Mutating a minibinder against response regulatory protein Rrp-1

The target is response regulatory protein (Rrp-1) from unclassified Marinomonas.

Target sequence: MKNNQKVLIIDDDKNSLQILGNFLRDEFEISCAQTGIQGIRKAELYQPDLILLDLLMPYMSGLDTLSQLKKISATKHIPILILYSDTYRKEAYLAIEKGAYDCIRKPFDYLVIETRVKNALNPPAKFNIEESKITIP

Starting binder: GYEAEVRSFRAQLKFLEPILDDLDRQLDDLLWGKIDDPALHKELTEKYIAIYKIYAAIQNDFIAYVKANQ

The predicted pose of the binder on its target:
Amino acid sequence: MKNNQKVLIIDDDKNSLQILGNFLRDEFEISCAQTGIQGIRKAELYQPDLILLDLLMPYMSGLDTLSQLKKISATKHIPILILYSDTYRKEAYLAIEKGAYDCIRKPFDYLVIETRVKNALNPPAKFNIEESKITIP
Amino acid sequence: GYEAEVRSFRAQLKFLEPILDDLDRQLDDLLWGKIDDPALHKELTEKYIAIYKIYAAIQNDFIAYVKANQ
Repeated sequence: MKNNQKVLIIDDDKNSLQILGNFLRDEFEISCAQTGIQGIRKAELYQPDLILLDLLMPYMSGLDTLSQLKKISATKHIPILILYSDTYRKEAYLAIEKGAYDCIRKPFDYLVIETRVKNALNPPAKFNIEESKITIP
Repeated sequence: GYEAEVRSFRAQLKFLEPILDDLDRQLDDLLWGKIDDPALHKELTEKYIAIYKIYAAIQNDFIAYVKANQ
């Protein structure tokens, strides 16, 4: 059953975008970008609820893309899940320090990535609400 | 005056926005299309990046102009 939550996938690999986008499309509204620059503009225009971001891209790296998204007021609160190959494990963990929500190593099981996406979109609301509100109405 | 310059900045941005939107649409068509055309993809991507840099520079100039006239 499709919900209205929007996921933006930023990855220069056409095959990865097609496969992952088609898999997630059953439940989410999917937008795709093949560069970091295109991704930043789409994030501002479409206001996705979550971003999947590949680290290795031409023109603008995933780390640079992450840094820009976290500096922009309109996009800095969007959870970002990093997709990385094992060769770039250190850069993936650096992305966590720069504000990425999670990182997921390639190759991945698509059901695992769906679960990670759902968790990032629907964190335990009780902890978020109770930490921000002390008084009861 | 101030209002004329603000209208000029907004007009420049509004001129570029549909060009970027059209390039986005073409890139999306290539992504989901049955025909693989790496040369066209590269050409459209480089055009997008070049035009976006112009767009971003105009946005930065606009912000600086507004700040300088407050």

Nothing here is measured; all structures and binding effects are computational predictions.

1. We begin with glutamate in place of Lys34, a binder loop residue with no steady target contact. The prediction places this mutation about level with the starting design, which remains the current lead. Glu34 finds no partner either, probably why reversing the charge matters so little.

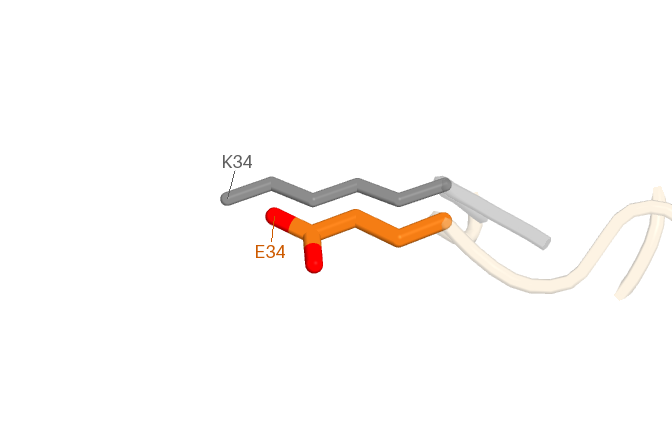
Glutamate in place of Lys34, with the old side chain gray and the new orange; target residues, blue in close-ups, are too distant to appear. The close-ups each come from a single predicted structure, whose polar contacts are dashed; a bond that most other predictions lack is treated as absent in the text.

2. This step puts tyrosine in place of Leu27 and His41, phenylalanine in place of Leu30 and asparagine in place of Gly33. His41 packs against and hydrogen-bonds to target Gln34, and Leu30 has a backbone hydrogen bond with target Lys14. Leu27 grazes target Gln34 and Gln38, and Gly33 grazes target Lys14. Relative to the current lead, predicted binding is far poorer. No reliable pose emerges; the larger side chains may crowd the interface, but none can be blamed individually.

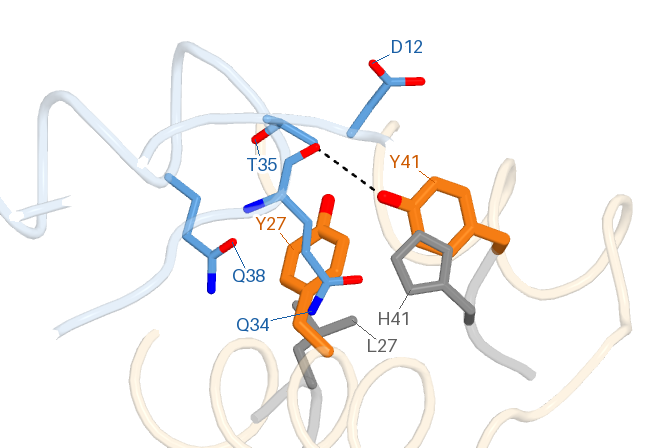
Tyrosine in place of Leu27 and His41, with target Asp12, Gln34, Thr35 and Gln38.

3. Next come alanine in place of Glu17, glutamate in place of Asp28, methionine in place of Glu46 and leucine in place of Tyr48. On the target, the originals respectively brush Arg41, form a salt bridge with Lys42, rest against Tyr59, and cover Ile37 and Gln38. In this mutant, computed binding is greatly diminished. The binder cannot be placed with confidence, so the contacts offer no explanation.

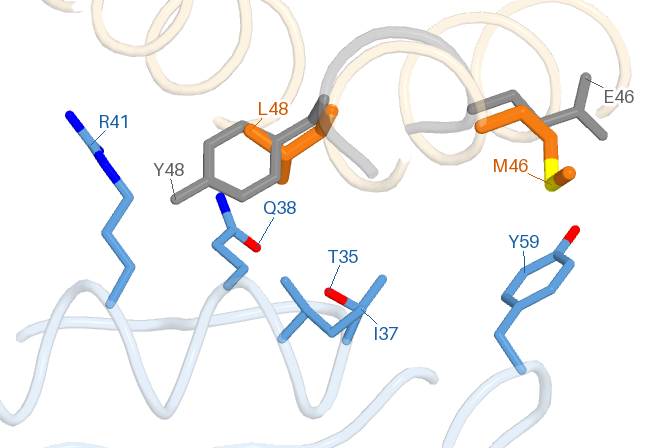
Leucine in place of Tyr48 and methionine in place of Glu46, with target Ile37, Gln38 and Tyr59.

4. Serine goes in place of Gly33, the loop residue that grazes target Lys14. This variant is expected to bind better and becomes the current lead. Ser33 makes a backbone hydrogen bond with that lysine, perhaps because serine, being less flexible than glycine, steadies the loop.

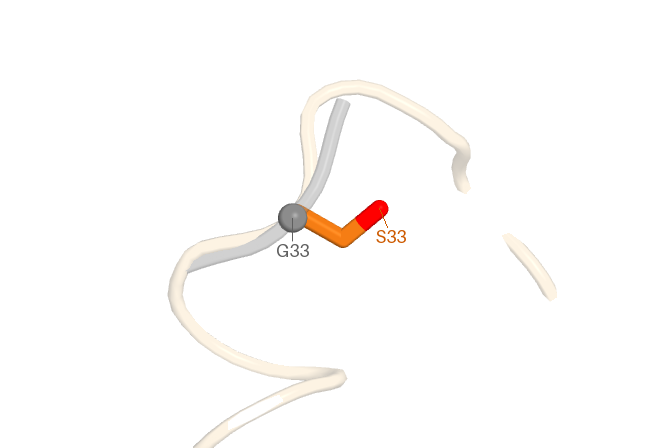
Serine in place of Gly33, with no target residue near enough to draw.

5. Here we have glutamate in place of Asp28, leucine in place of Ile35, aspartate in place of Glu46 and tryptophan in place of Tyr52. On the target, the originals respectively pair with Lys42, skim Lys14, lean on Tyr59, and pack against Ile37 and Arg41. Modelling places the combination far below the current lead. Glu28 keeps the salt bridge, Leu35 gains a backbone hydrogen bond with target Lys14, and Asp46 hydrogen-bonds to target Tyr59. Trp52 retains only target Ile37. Lost packing may outweigh the new bonds, though no mutation is isolated.

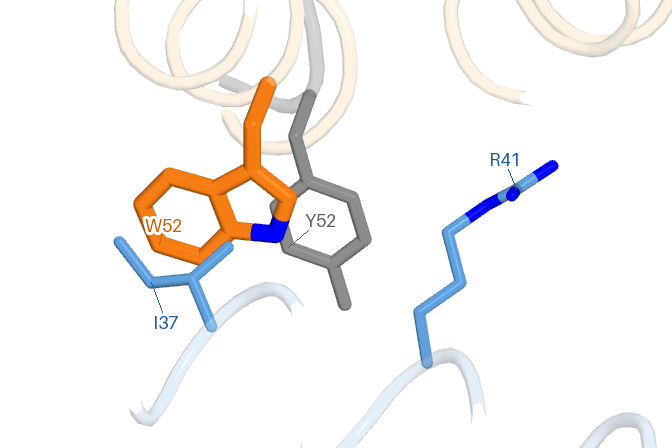
Tryptophan in place of Tyr52, with target Ile37 and Arg41.

6. Asparagine in place of Pro18, in helix 1, accompanies glutamate in place of Lys34; neither original touches the target consistently. Relative to the current lead, the pair makes a better predicted binder, and both are kept. Neither new residue forms a steady contact to explain this. Since Glu34 alone changes little in step 1, removing a helix-straining proline is a plausible cause, untested by itself.

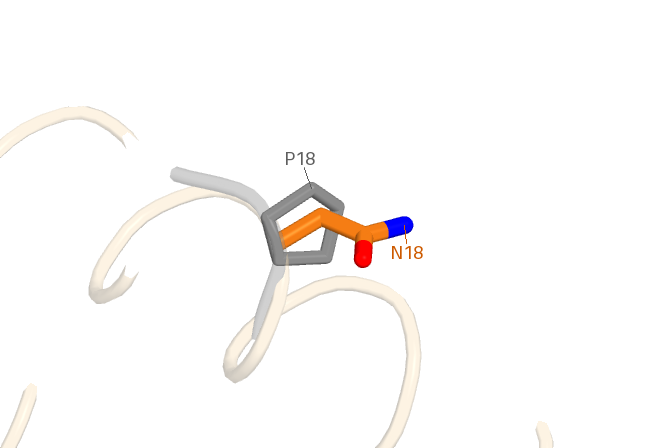
Asparagine in place of Pro18, with no target residue within drawing distance.

7. Phenylalanine goes in place of Glu17, a helix 1 residue that now has a backbone hydrogen bond with target Arg41. The mutant's modelled binding is sharply diminished. Phe17 lies against target Leu45 instead, and that hydrophobic contact apparently cannot repay losing the bond and a negative charge near the arginine.

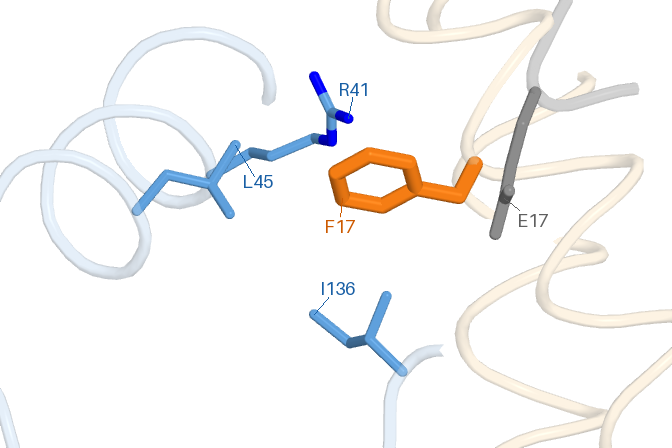
Phenylalanine in place of Glu17, with target Arg41, Leu45 and Ile136.

8. In helix 2, asparagine goes in place of Thr45, which rests against target Tyr59. The variant is predicted to be less able to bind. Asn45 contacts target Thr35 instead, suggesting that packing against the tyrosine is worth more.

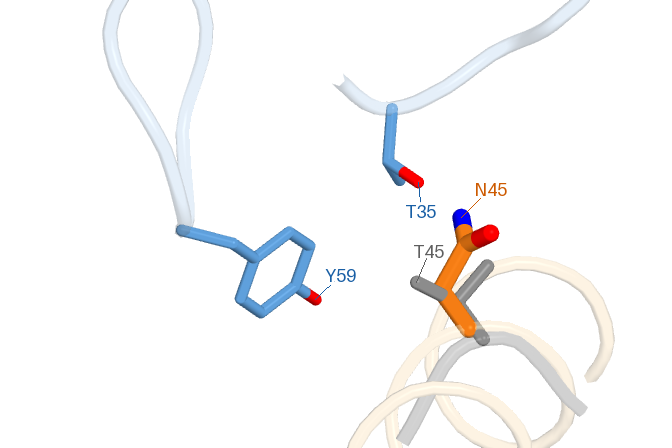
Asparagine in place of Thr45, with target Thr35 and Tyr59.

9. This step puts leucine in place of Glu17 and serine in place of Asp21. Both acids engage target Arg41, by a backbone hydrogen bond and a salt bridge respectively. The calculation places the pair far below the current lead. Leu17 hardly reaches the arginine and Ser21 offers only a hydrogen bond, so lost charge complementarity is the likely cost.

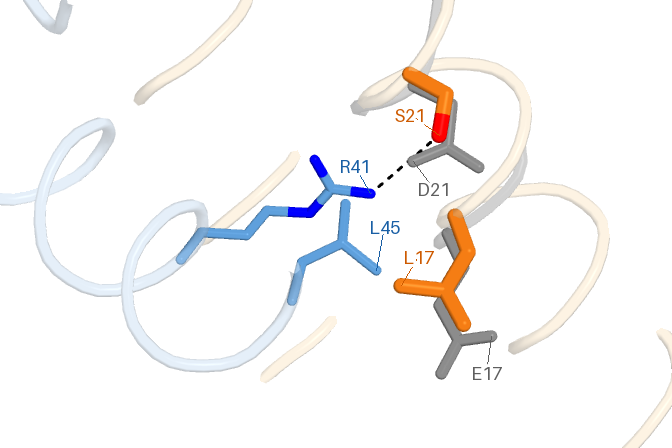
Serine in place of Asp21 and leucine in place of Glu17, with target Arg41 and Leu45.

10. Tyrosine goes in place of Asp36, the loop's salt-bridge partner for target Lys14. Relative to the current lead, this makes a poorer predicted binder. Tyr36 has no lasting contact, so the ion pair seems to be given up for nothing.

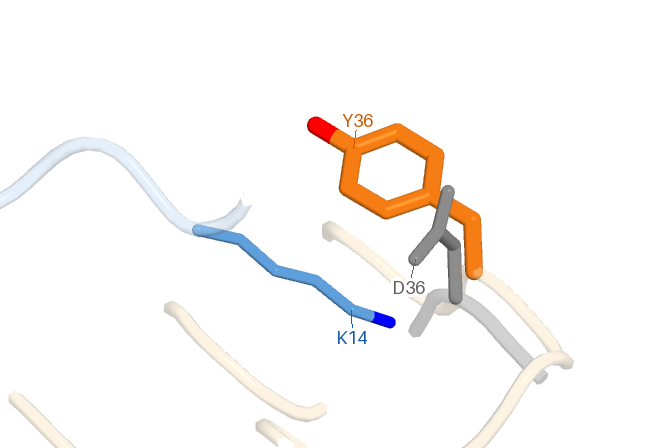
Tyrosine in place of Asp36, with target Lys14.

11. Helix 2 takes lysine in place of Pro38 and His41, aspartate in place of Thr45 and tyrosine in place of Lys53. His41 sits against target Gln34 and Thr45 against target Tyr59; the others lack steady contacts. Computed binding is enhanced, and this mutant becomes the current lead. Lys38 stays free, Lys41 keeps the packing, Asp45 touches target Thr35 and Tyr59, and Tyr53 reaches target Ile37. Binder Leu27 and Ile35 gain backbone hydrogen bonds with target Gln34 and Lys14 respectively, while binder Asp36 loses its salt bridge. The added contacts plausibly outweigh that loss, but no single mutation can take the credit.

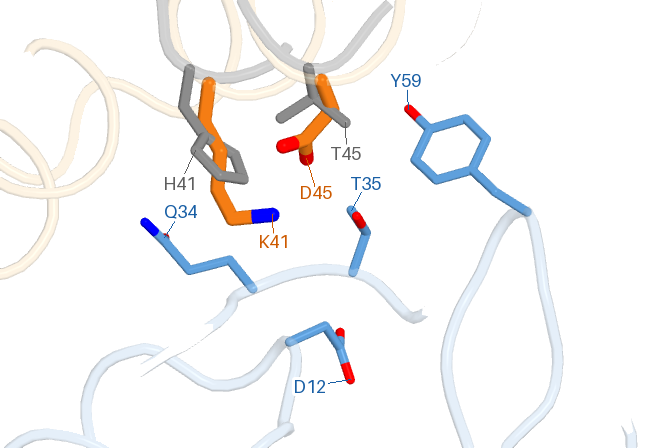
Aspartate in place of Thr45 and lysine in place of His41, with target Asp12, Gln34, Thr35 and Tyr59.

12. Lysine returns in place of Glu34, which only brushes target Lys14. The variant is expected to bind about as well, so Glu34 stays. Lys34 makes the same glancing contact, again suggesting that charge matters little here.

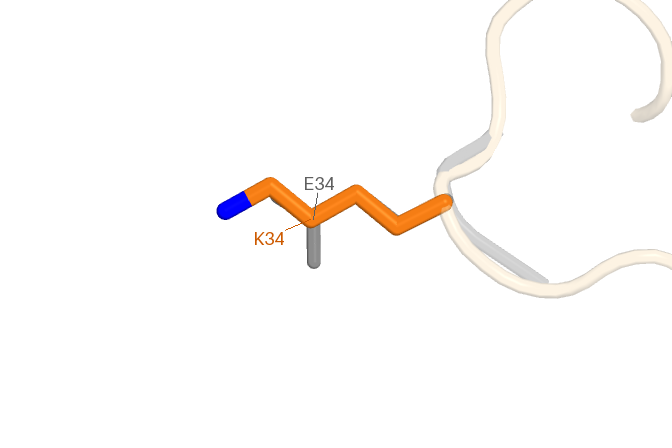
Lysine in place of Glu34, with no target residue close enough to show.

13. Asparagine goes in place of Leu31, which nestles against target Lys14, Leu17 and Cys32 and has a backbone hydrogen bond with target Gln18. The prediction places it below the current lead. Asn31 keeps that bond but packs only against target Leu17. Binder Trp32 also loses target Arg25, although binder Leu27 gains packing against target Gln34. A polar amide probably suits this largely hydrophobic patch poorly.

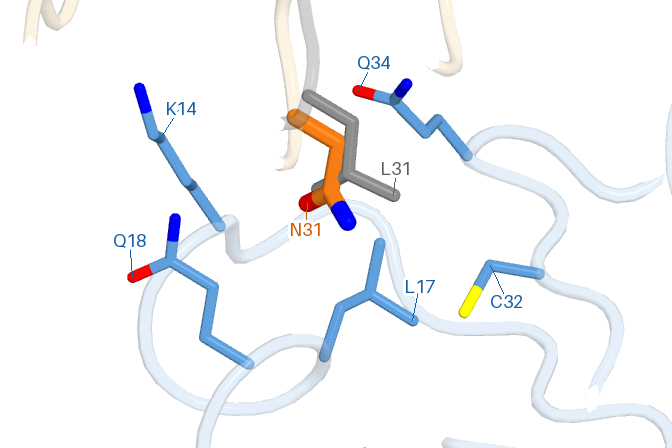
Asparagine in place of Leu31, with target Lys14, Leu17, Gln18, Cys32 and Gln34.

14. At the same patch, isoleucine goes in place of Leu31. Relative to the current lead, this makes a roughly equivalent predicted binder, and leucine stays. On the target, Ile31 keeps Leu17, Cys32 and the bond with Gln18, trading Lys14 for Gln34, against which binder Leu27 also packs. A similarly sized aliphatic side chain seems sufficient.

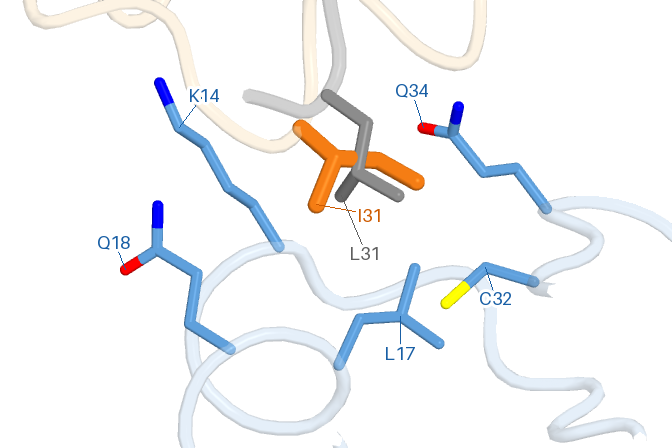
Isoleucine in place of Leu31, with target Lys14, Leu17, Gln18, Cys32 and Gln34.

15. Glycine returns in place of Ser33, whose backbone bonds with target Lys14, and histidine in place of Lys41, which lies against target Gln34. The mutant's modelled binding is diminished. Both contacts survive, and His41 adds a hydrogen bond to the glutamine, but binder Ile35 loses its backbone bond with target Lys14. A looser loop would fit step 4, though either mutation could be responsible.

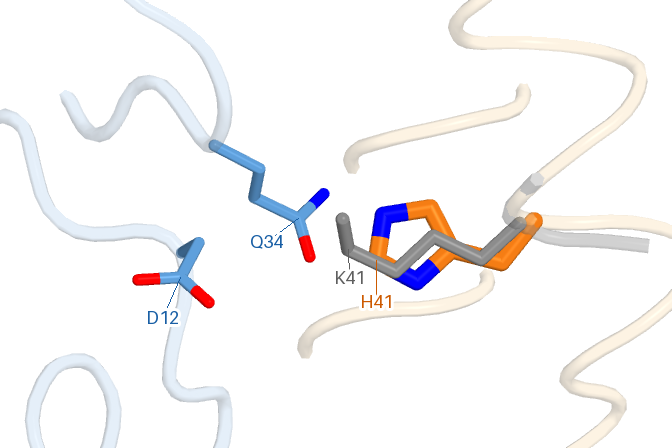
Histidine in place of Lys41, with target Asp12 and Gln34.

16. This step puts glutamate in place of Asp21, glutamine in place of Leu30, proline in place of Glu34 and tryptophan in place of Ile49. On the target, the originals respectively pair with Arg41, make a backbone bond with Lys14, graze Lys14, and pack against Ile37 and Tyr59. The variant is predicted to be far less able to bind. With no trustworthy pose, crowding by tryptophan or loop distortion by proline remains a guess.

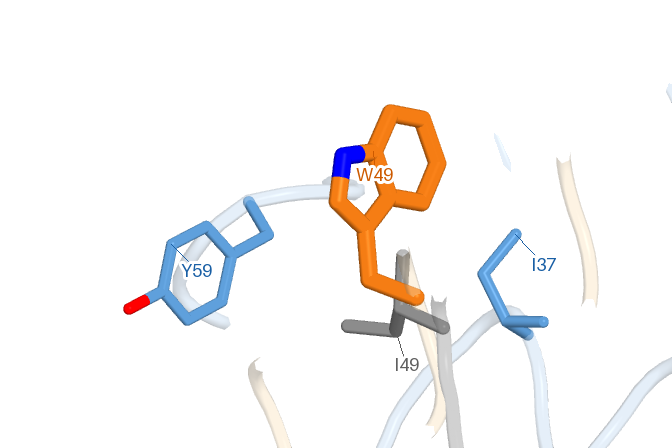
Tryptophan in place of Ile49, with target Ile37 and Tyr59.

The best design comes from step 11 and is predicted to bind far better than the start, with a confidently modelled interface. Its new residues are Asn18, Ser33, Glu34, Lys38, Lys41, Asp45 and Tyr53.

Final binder: GYEAEVRSFRAQLKFLENILDDLDRQLDDLLWSEIDDKALKKELDEKYIAIYYIYAAIQNDFIAYVKANQ

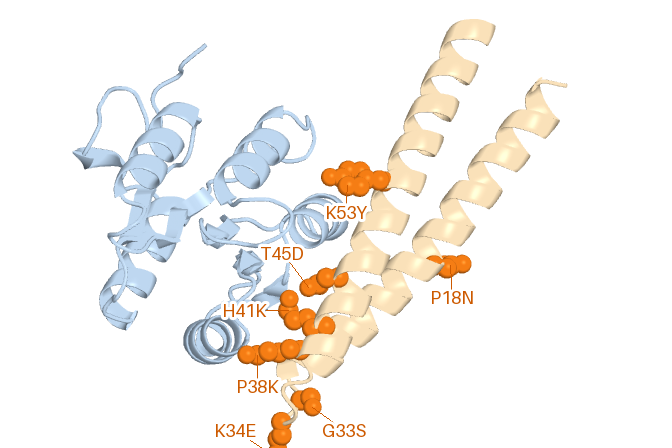
The final complex, with the target pale blue, the binder pale orange and the mutated side chains as orange spheres.

The predictions favor an acidic helix 1, with binder Asp21 and Asp24 pairing with target Arg41, binder Glu17 nearby, and binder Asp28 pairing with target Lys42. They favor leucine or isoleucine at binder position 31 against target Leu17 and Cys32, beside binder Trp32, which covers target Gln18, Asn22 and Arg25. The binder's loop holds target Lys14 through backbone bonds, with serine preferred to glycine at 33 and either charge tolerated at 34.

On helix 2, the favored design sets Tyr48, Ile49, Tyr52 and Tyr53 around target Ile37, Lys41 against target Gln34, and Asp45, Glu46 and Ile49 against target Tyr59. The predictions argue against phenylalanine at binder position 17, asparagine at 31 or 45, and tyrosine at 36. Bulkier residues at 27, 30, 49 and 52 are also suspect, although they fare badly only in combinations and are never tested alone.